Designing a minibinder against a GNAT family N-acetyltransferase

The target is a GNAT family N-acetyltransferase from Actinomycetota, and the sequence may be one domain of it.

Target sequence: MRVAEIPAEATHELRRRVLRRGRREAEVRFAGDDAAGTLHLAVLDDDGRPLAVATASPQACERRAGRTAWKVRGMAVKPERQGEGLGGRLLEEIEARATGAGIEVLWADGRDSALGFYRRRGWVVEGESYLTPATGLAHHTIIRDVLLPP

Starting binder, 71 residues: QIPLENLTDEQLRRLFRQMRGHNGDAAARRIARKFERGFRNKKSPQEVLALLSEDEQKVIRQYAASEDDVI

Predicted complex (target, then binder):
Amino acid sequence: MRVAEIPAEATHELRRRVLRRGRREAEVRFAGDDAAGTLHLAVLDDDGRPLAVATASPQACERRAGRTAWKVRGMAVKPERQGEGLGGRLLEEIEARATGAGIEVLWADGRDSALGFYRRRGWVVEGESYLTPATGLAHHTIIRDVLLPP
Amino acid sequence: QIPLENLTDEQLRRLFRQMRGHNGDAAARRIARKFERGFRNKKSPQEVLALLSEDEQKVIRQYAASEDDVI
Repeated sequence: MRVAEIPAEATHELRRRVLRRGRREAEVRFAGDDAAGTLHLAVLDDDGRPLAVATASPQACERRAGRTAWKVRGMAVKPERQGEGLGGRLLEEIEARATGAGIEVLWADGRDSALGFYRRRGWVVEGESYLTPATGLAHHTIIRDVLLPP
Repeated sequence: QIPLENLTDEQLRRLFRQMRGHNGDAAARRIARKFERGFRNKKSPQEVLALLSEDEQKVIRQYAASEDDVI
């Protein structure tokens, strides 16, 4: 298994399966997928197939005004491989790439059911709960302040 | 798809802020400036939305459809 950058299209299967319950008509192309500076990552198996995917794109975090930021979205892990630390590997790689690019902040719309995963990895939950339009599920803003090397 | 007319003011304001902050998306930033102008003129988010073109509303739907993490 290895972490690699992938094209936007390679995220679609896992996004549909995991984030949209496999529905064929559901939108799996997310805002900013083709924008400059967007990074799509996967954990790949030995055959080069995605086991987990995540996307980071330049997008300001209102709760960290004036700081450079990437928004993380589209984190999806194959259901039969969840709980094996694959999502954590993607977050570690995103943080490493953010540090190397001089990005100060990572943030996301985190589903309330996933907040524990992010808290264990040093993300903080800020603000009040809100419902997202696509899911109707409760979310909070989650933020990781990234330490820059000198 | 997502019926934008059913979104609350709070949901629309959140989408507006996300579009405003997306430096690499000029179309989204132009829409955000229309929201800012509408707010200065005492329009609600829904009133601004109603003045937008179909293409502009498609951009907003993409932001509304874009989320989220599952582990």

Every structure here, and every effect on binding, is computed; nothing has been measured in the laboratory.

The first design makes two swaps in the binder, Arg17→Tyr in helix 1 and Val70→Tyr in the C-terminal loop, and predicted binding is essentially unchanged. The parent stays as it was. Arg17 lies against the target's Glu62 and forms a salt bridge with it; Tyr17 keeps the contact but loses the charge pair. Val70 touches the target's Val18, Leu19 and Arg111, and its backbone hydrogen-bonds with the backbone of Met75. Tyr70 keeps all of this, so the site seems to accept a larger aromatic side chain.

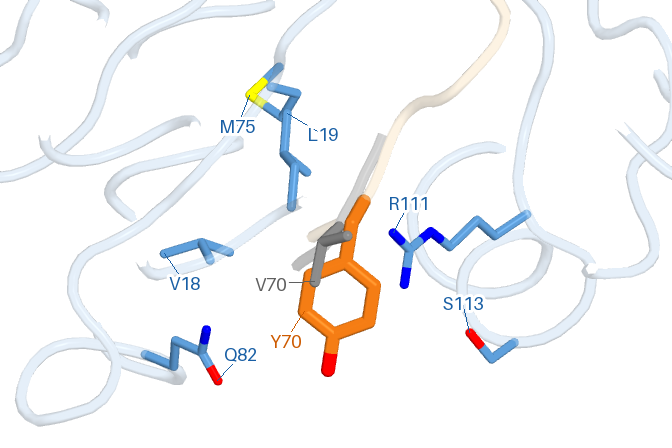
Close-up of Val70→Tyr, with the old side chain in gray, the new one in orange and target residues including Val18, Leu19, Met75 and Arg111 in blue. Throughout, dashed lines are the polar contacts of just the one model drawn; the discussion ignores those that don't recur across predictions.

Next come Gln18→Glu in helix 1 and Ala65→Leu in helix 4. Predicted binding again holds level, and the parent is kept. The side chain of Gln18 hydrogen-bonds to the target's Lys71 and Asp109 and rests on Trp107. Glu18 instead forms salt bridges with Lys71 and Arg73 and a hydrogen bond to Gln59, but its negative charge sits close to Asp109. Attraction and repulsion may roughly cancel. At position 65, leucine keeps the contacts alanine had: a backbone hydrogen bond to the target's Arg20 and a touch on Glu27.

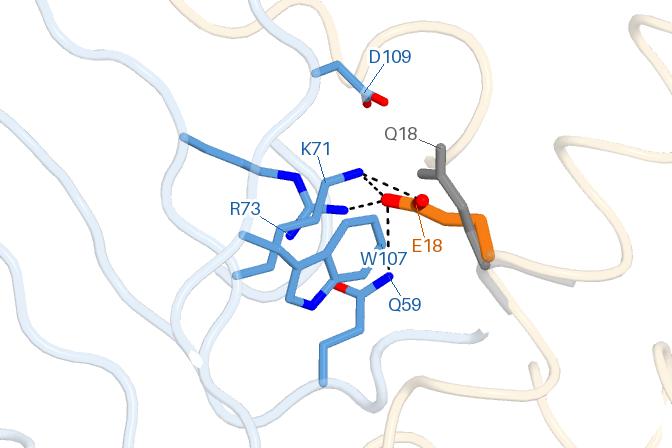
Close-up of Gln18→Glu beside the target's Gln59, Lys71, Arg73, Trp107 and Asp109.

Val70→His is tried alone, and it too leaves predicted binding about where it was, so the parent does not change. His70 keeps valine's contacts with the target's Val18, Leu19 and Arg111, along with the backbone pairing to Met75. With the contacts preserved, a level result is unsurprising.

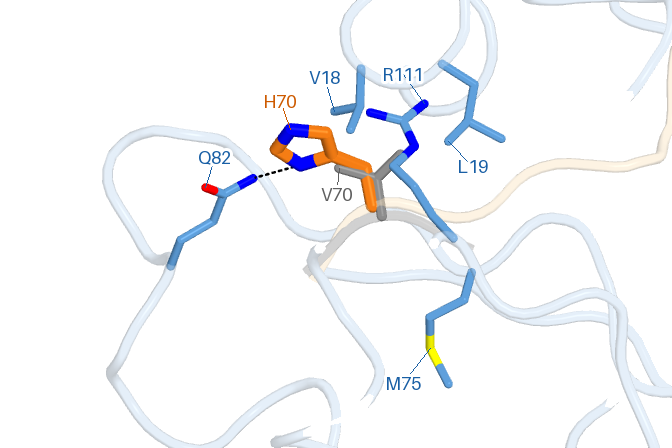
Close-up of Val70→His near the target's Val18, Leu19, Met75, Gln82 and Arg111.

Another design carries Gln62→Glu and Ala64→Asp, both in helix 4. Its predicted binding is weaker, and the parent stands. In the parent, Gln62 lies on the target's Phe30 and Ala31, while Ala64 touches Pro133 and pairs backbone to backbone with Ala134. The variant's modelled placement is too uncertain for its new contacts to be read. One plausible reason is that acidic groups suit these largely nonpolar neighbors poorly, but the two swaps cannot be separated.

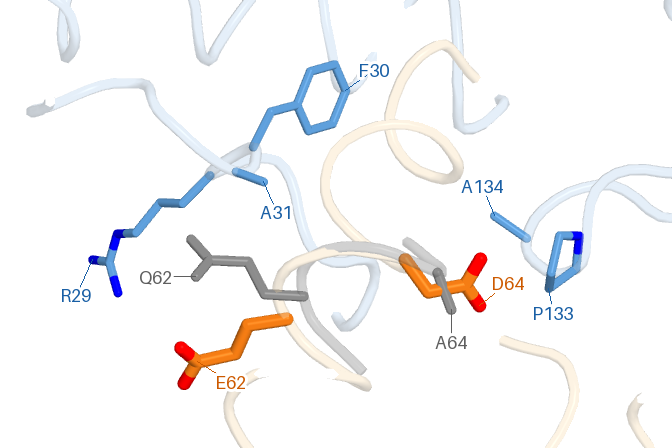
Close-up of Gln62→Glu and Ala64→Asp, with the variant laid onto the earlier design's pose, near the target's Phe30, Ala31, Pro133 and Ala134.

With the single swap Arg14→Ile in helix 1, predicted binding is weaker, and arginine stays. Arg14 rests against the target's Tyr130 in the parent. Isoleucine is nonpolar and uncharged, so it cannot replace arginine's polar interactions, which may matter here. The variant's position on the target is not predicted reliably, so its contacts cannot test that idea.

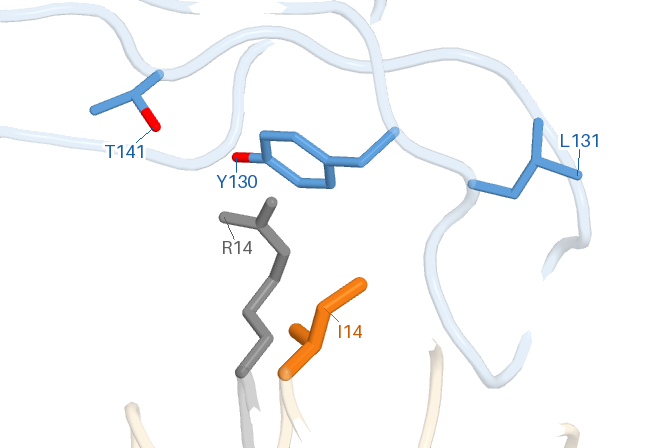
Close-up of Arg14→Ile near the target's Tyr130, Leu131 and Thr141.

Leu7→Tyr, in a loop near the start of the chain, is paired with Asp68→Tyr in the C-terminal loop. The outcome is weaker predicted binding, and neither swap is kept. Leu7 touches the target's Pro133. Asp68 does more: it forms a salt bridge with Arg111, hydrogen-bonds to His139 and touches Thr135. Tyrosine has no negative charge to offer Arg111, a likely part of the cost, although the share due to Tyr7 is unknown and the variant's pose is unclear.

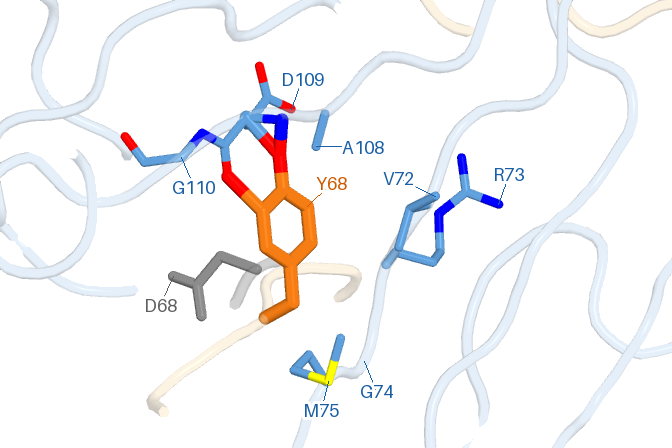
Close-up of Asp68→Tyr near the target's Val72, Arg73, Gly74, Met75 and Asp109.

The next pair is Ala64→Lys in helix 4 and Val70→Trp in the C-terminal loop, and predicted binding is weaker. The parent remains in place. Ala64 is the small residue at the target's Pro133 and Ala134; Val70 is the one among Val18, Leu19 and Arg111. Both replacements are much bulkier, and crowding is a reasonable suspicion. No dependable contacts are available to confirm it or to say which swap matters more.

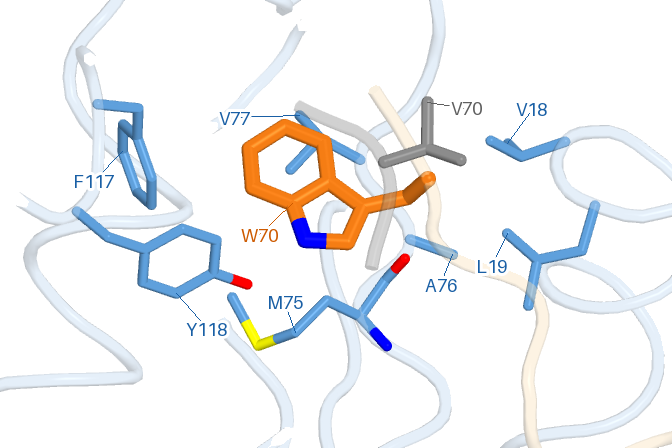
Close-up of Val70→Trp near the target's Val18, Leu19, Met75, Phe117 and Tyr118.

Ile71→Glu, at the last residue of the binder, gives predicted binding no different from the parent's, and it is not carried forward. Ile71 touches the target's Met75 and Phe117. Glu71 gives up both and makes a backbone hydrogen bond to Gln82. Nearby, binder residue Glu67 takes up a salt bridge with the target's Arg111 as Asp68 loses its own, while Asp69 moves from Met75 and Tyr118 to Leu19. This exchange of contacts may explain why the overall effect is small.

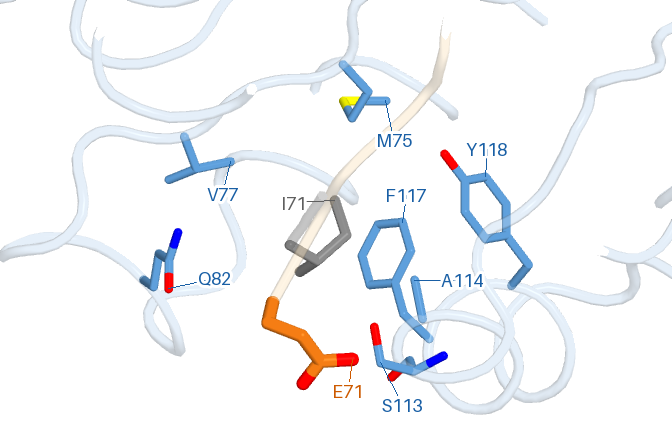
Close-up of Ile71→Glu near the target's Met75, Gln82, Phe117 and Tyr118.

In the following design, Arg20→Leu at the end of helix 1 joins Asp69→Lys in the C-terminal loop. Predicted binding is weaker, so the parent keeps both original residues. Arg20 forms a salt bridge with the target's Glu62, which leucine cannot do. Asp69 hydrogen-bonds to Tyr118 and to the backbone of Met75. The loss of charge pairing at position 20 is one likely contributor, but the swaps are not isolated and the variant's contacts are not resolved.

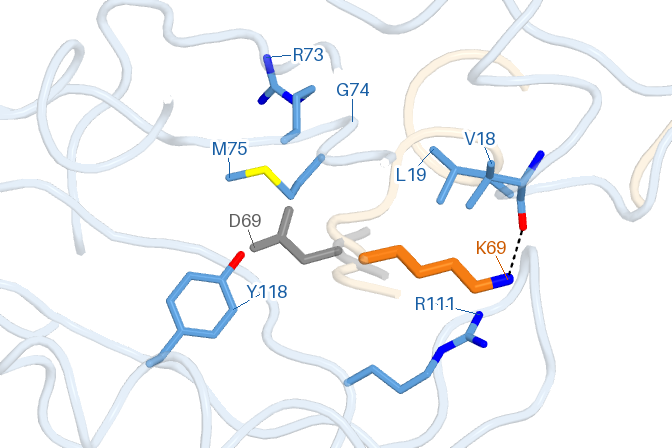
Close-up of Asp69→Lys near the target's Arg73, Met75, Arg111 and Tyr118.

Gly21→Ala, at the end of helix 1, comes with Ile71→Thr. Predicted binding stays level, and the parent is unchanged. Gly21 pairs backbone to backbone with the target's Ala60, whereas Ala21 only grazes Gln59 and Ala60. Thr71 has light contact with Val77, Gln82 and Phe117 in place of isoleucine's firmer hold on Met75 and Phe117. Gln62 also loses its contact with Ala31. These losses would suggest a penalty, so the contacts do not explain the result.

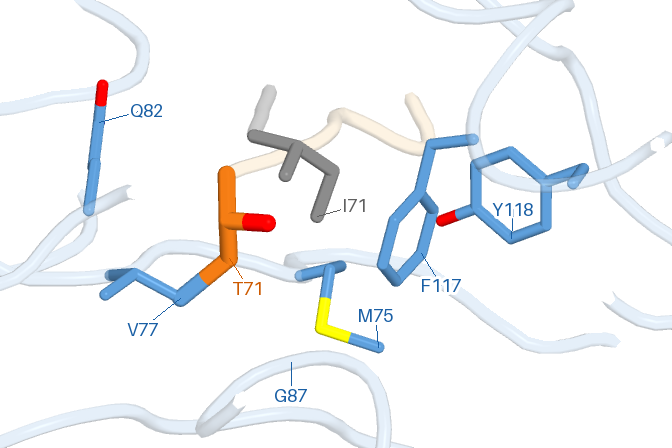
Close-up of Ile71→Thr near the target's Met75, Val77, Gln82 and Phe117.

Two neighbors in the C-terminal loop change together in Asp69→Asn and Val70→His, and predicted binding is stronger. This design becomes the parent, carrying both swaps. Asn69 keeps a side-chain hydrogen bond to the backbone of the target's Met75, adds one to the backbone of Asp109, and touches Arg73; the bond to Tyr118 is gone. His70 keeps Val18, Arg111 and the backbone pairing to Met75, but not Leu19. Since His70 alone made no difference earlier, Asn69 is the likelier source of the gain, perhaps because it is neutral beside Asp109. An effect of the combination remains possible.

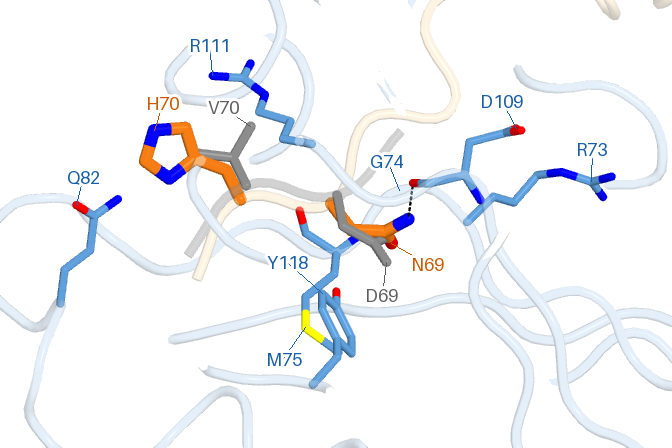
Close-up of Asp69→Asn and Val70→His near the target's Arg73, Met75, Asp109, Arg111 and Tyr118.

Arg17→Ile is now tried on the new parent, and predicted binding is probably weaker, though not certainly. Arg17 stays. Ile17 still touches the target's Glu62 but loses the salt bridge, and binder residue His22 loses a hydrogen bond to the backbone of Pro58. The earlier Tyr17 also lacked the charge pair, without a visible penalty. A polar group near Glu62 may therefore be helpful, since tyrosine has one and isoleucine does not.

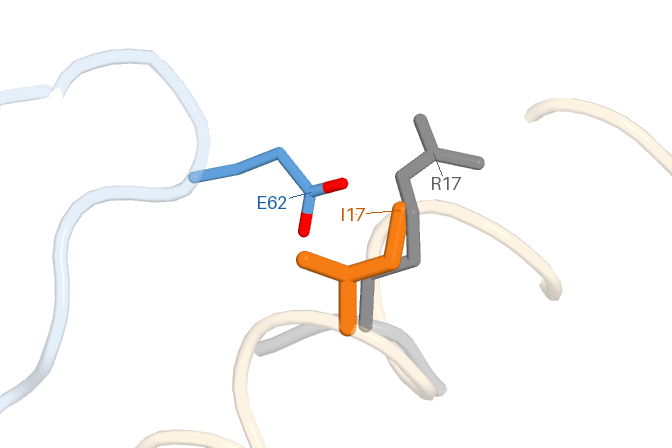
Close-up of Arg17→Ile beside the target's Glu62.

Glu67→Asp and Ile71→Pro, both in the C-terminal loop, give stronger predicted binding, and the parent now includes them. Glu67 sits against the target's Asp109, with like charges close together. The shorter Asp67 is still near that charge but now touches Thr132. Pro71 touches Ala114, Phe117 and Tyr118, an agreeable setting for a nonpolar side chain. Elsewhere, Gln62 gains a hydrogen bond to the backbone of Arg29, while His22 loses its bond to Pro58. Neither swap has been tested alone, so the gain belongs to the pair.

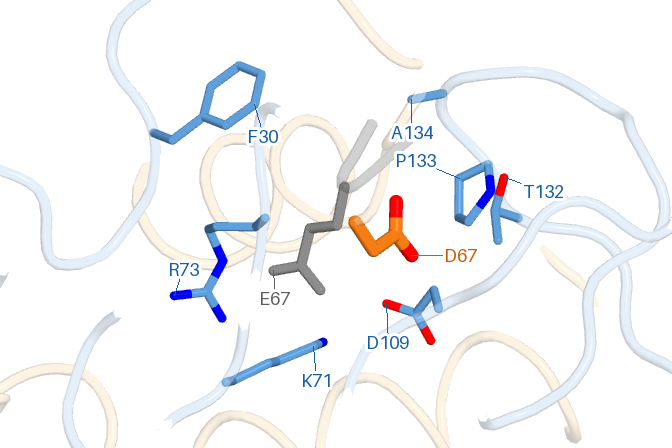
Close-up of Glu67→Asp near the target's Lys71, Arg73, Asp109 and Thr132.

His22→Ser, in the loop after helix 1, is a single swap, and predicted binding is far stronger. Ser22 joins the parent. His22 rests on the target's Gln59, while Ser22 makes only slight contact there. The new contacts come from its neighbors: Gln18 hydrogen-bonds to Arg73, the backbone of Gly21 bonds to Gln59, and Asn23 touches Pro58. Ser66 loses a backbone hydrogen bond to Arg73. The smaller side chain may simply leave more room for the residues around it.

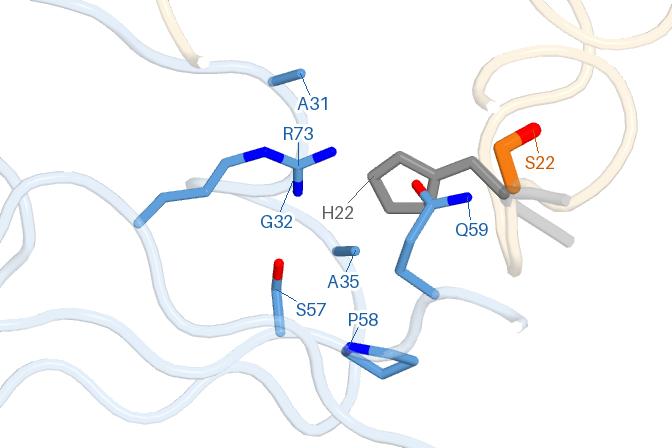
Close-up of His22→Ser near the target's Pro58, Gln59 and Arg73.

Arg20→Pro in helix 1 and Ala64→Ser in helix 4 are made together, and predicted binding is far weaker. The parent is retained. Pro20 loses the salt bridge with the target's Glu62 and makes no lasting contact of its own, while Ser64 still touches Pro133. Gln18 and Gly21 also lose their hydrogen bonds to Arg73 and Gln59. New backbone bonds from Gln1 and Ile2 do not make up the difference. Losing arginine's charge is the clearest candidate cause, though the pair is not separated.

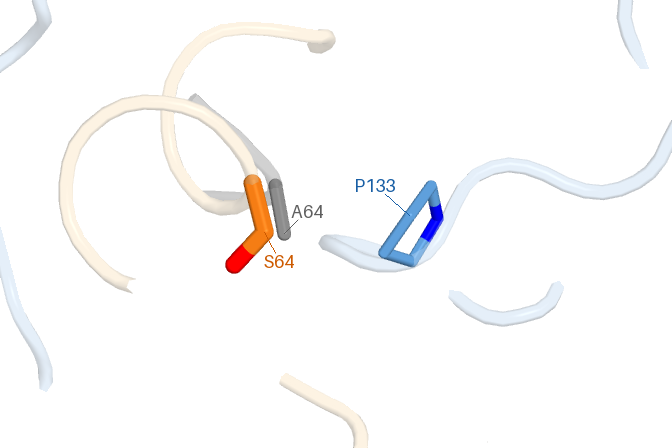
Close-up of Ala64→Ser beside the target's Pro133.

Asn69→Asp returns position 69 to its original residue, alongside His70→Ala. Predicted binding is far weaker, and the parent keeps Asn69 and His70. Asn69 hydrogen-bonds to the backbone of the target's Val72, Gly74, Met75 and Asp109; Asp69 touches Met75 and bonds to Tyr118 instead. Ala70 keeps the backbone pairing to Met75 but loses Val18 and Arg111, plausibly because its side chain is so small. Gln18 and Gly21 again lose their bonds to Arg73 and Gln59. The two swaps share the blame.

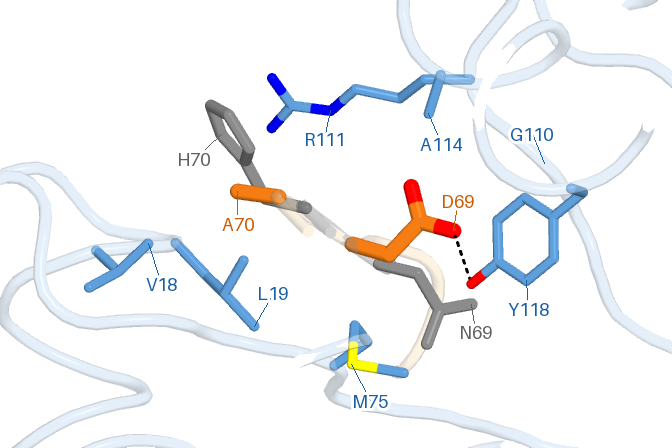
Close-up of Asn69→Asp and His70→Ala near the target's Val18, Met75, Arg111 and Tyr118.

Ser22→Gly and His70→Asn together make predicted binding weaker, and neither is adopted. Gly22 has the same slight contact with the target's Gln59 as serine, and Asn70 keeps histidine's contacts with Val18, Arg111 and Met75. Pro71 even gains Met75. The one recorded loss is Gln18's hydrogen bond to Arg73, which may contribute but hardly settles the matter.

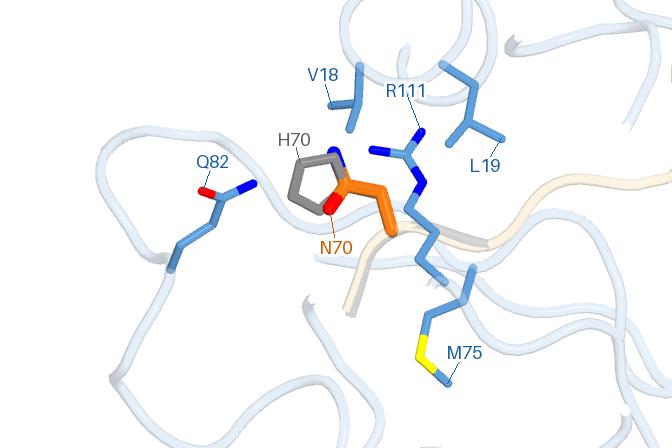
Close-up of His70→Asn near the target's Val18, Leu19, Met75, Gln82 and Arg111.

The best design is therefore the parent that carries Asn69, His70, Asp67, Pro71 and Ser22. Its predicted binding is far stronger than that of the starting binder, and its interface is modelled with confidence.

Best binder: QIPLENLTDEQLRRLFRQMRGSNGDAAARRIARKFERGFRNKKSPQEVLALLSEDEQKVIRQYAASDDNHP

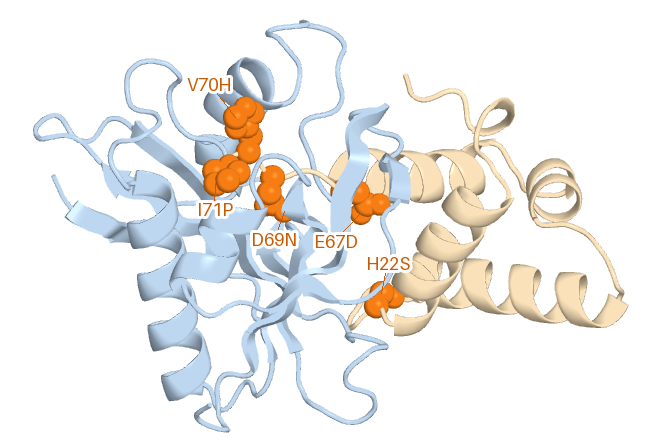
The whole complex, with the target in pale blue, the binder in pale orange and the side chains that differ from the start shown as orange spheres.

What does this target want from a binder? The predictions favor a C-terminal loop that fits closely and a helix 1 that supplies polar and charged groups. At position 69, a neutral, hydrogen-bonding asparagine looks best against the backbone around the target's Met75 and Asp109; designs with aspartate or lysine there fare worse, though each comparison includes another swap. Position 70 accepts valine, tyrosine or histidine. Tryptophan, alanine and asparagine appear only in weaker pairs, so they are doubtful rather than excluded. Position 71 tolerates several side chains, and proline belongs to a successful pair. Asp68 is worth keeping for its salt bridge with Arg111.

In helix 1, the predictions favor arginine at 14 and 20, the latter facing Glu62. Position 17 is more forgiving, but isoleucine is probably a poor choice. Position 18 takes glutamine or glutamate equally well in the starting design. A small serine at 22 is the clearest single improvement, and glycine is no proven substitute. In helix 4, keep Gln62 and the small Ala64 near the target's Phe30, Ala31 and Pro133, and be wary of adding charge there. The broader lesson is to judge a swap by its neighbors' contacts as well as its own.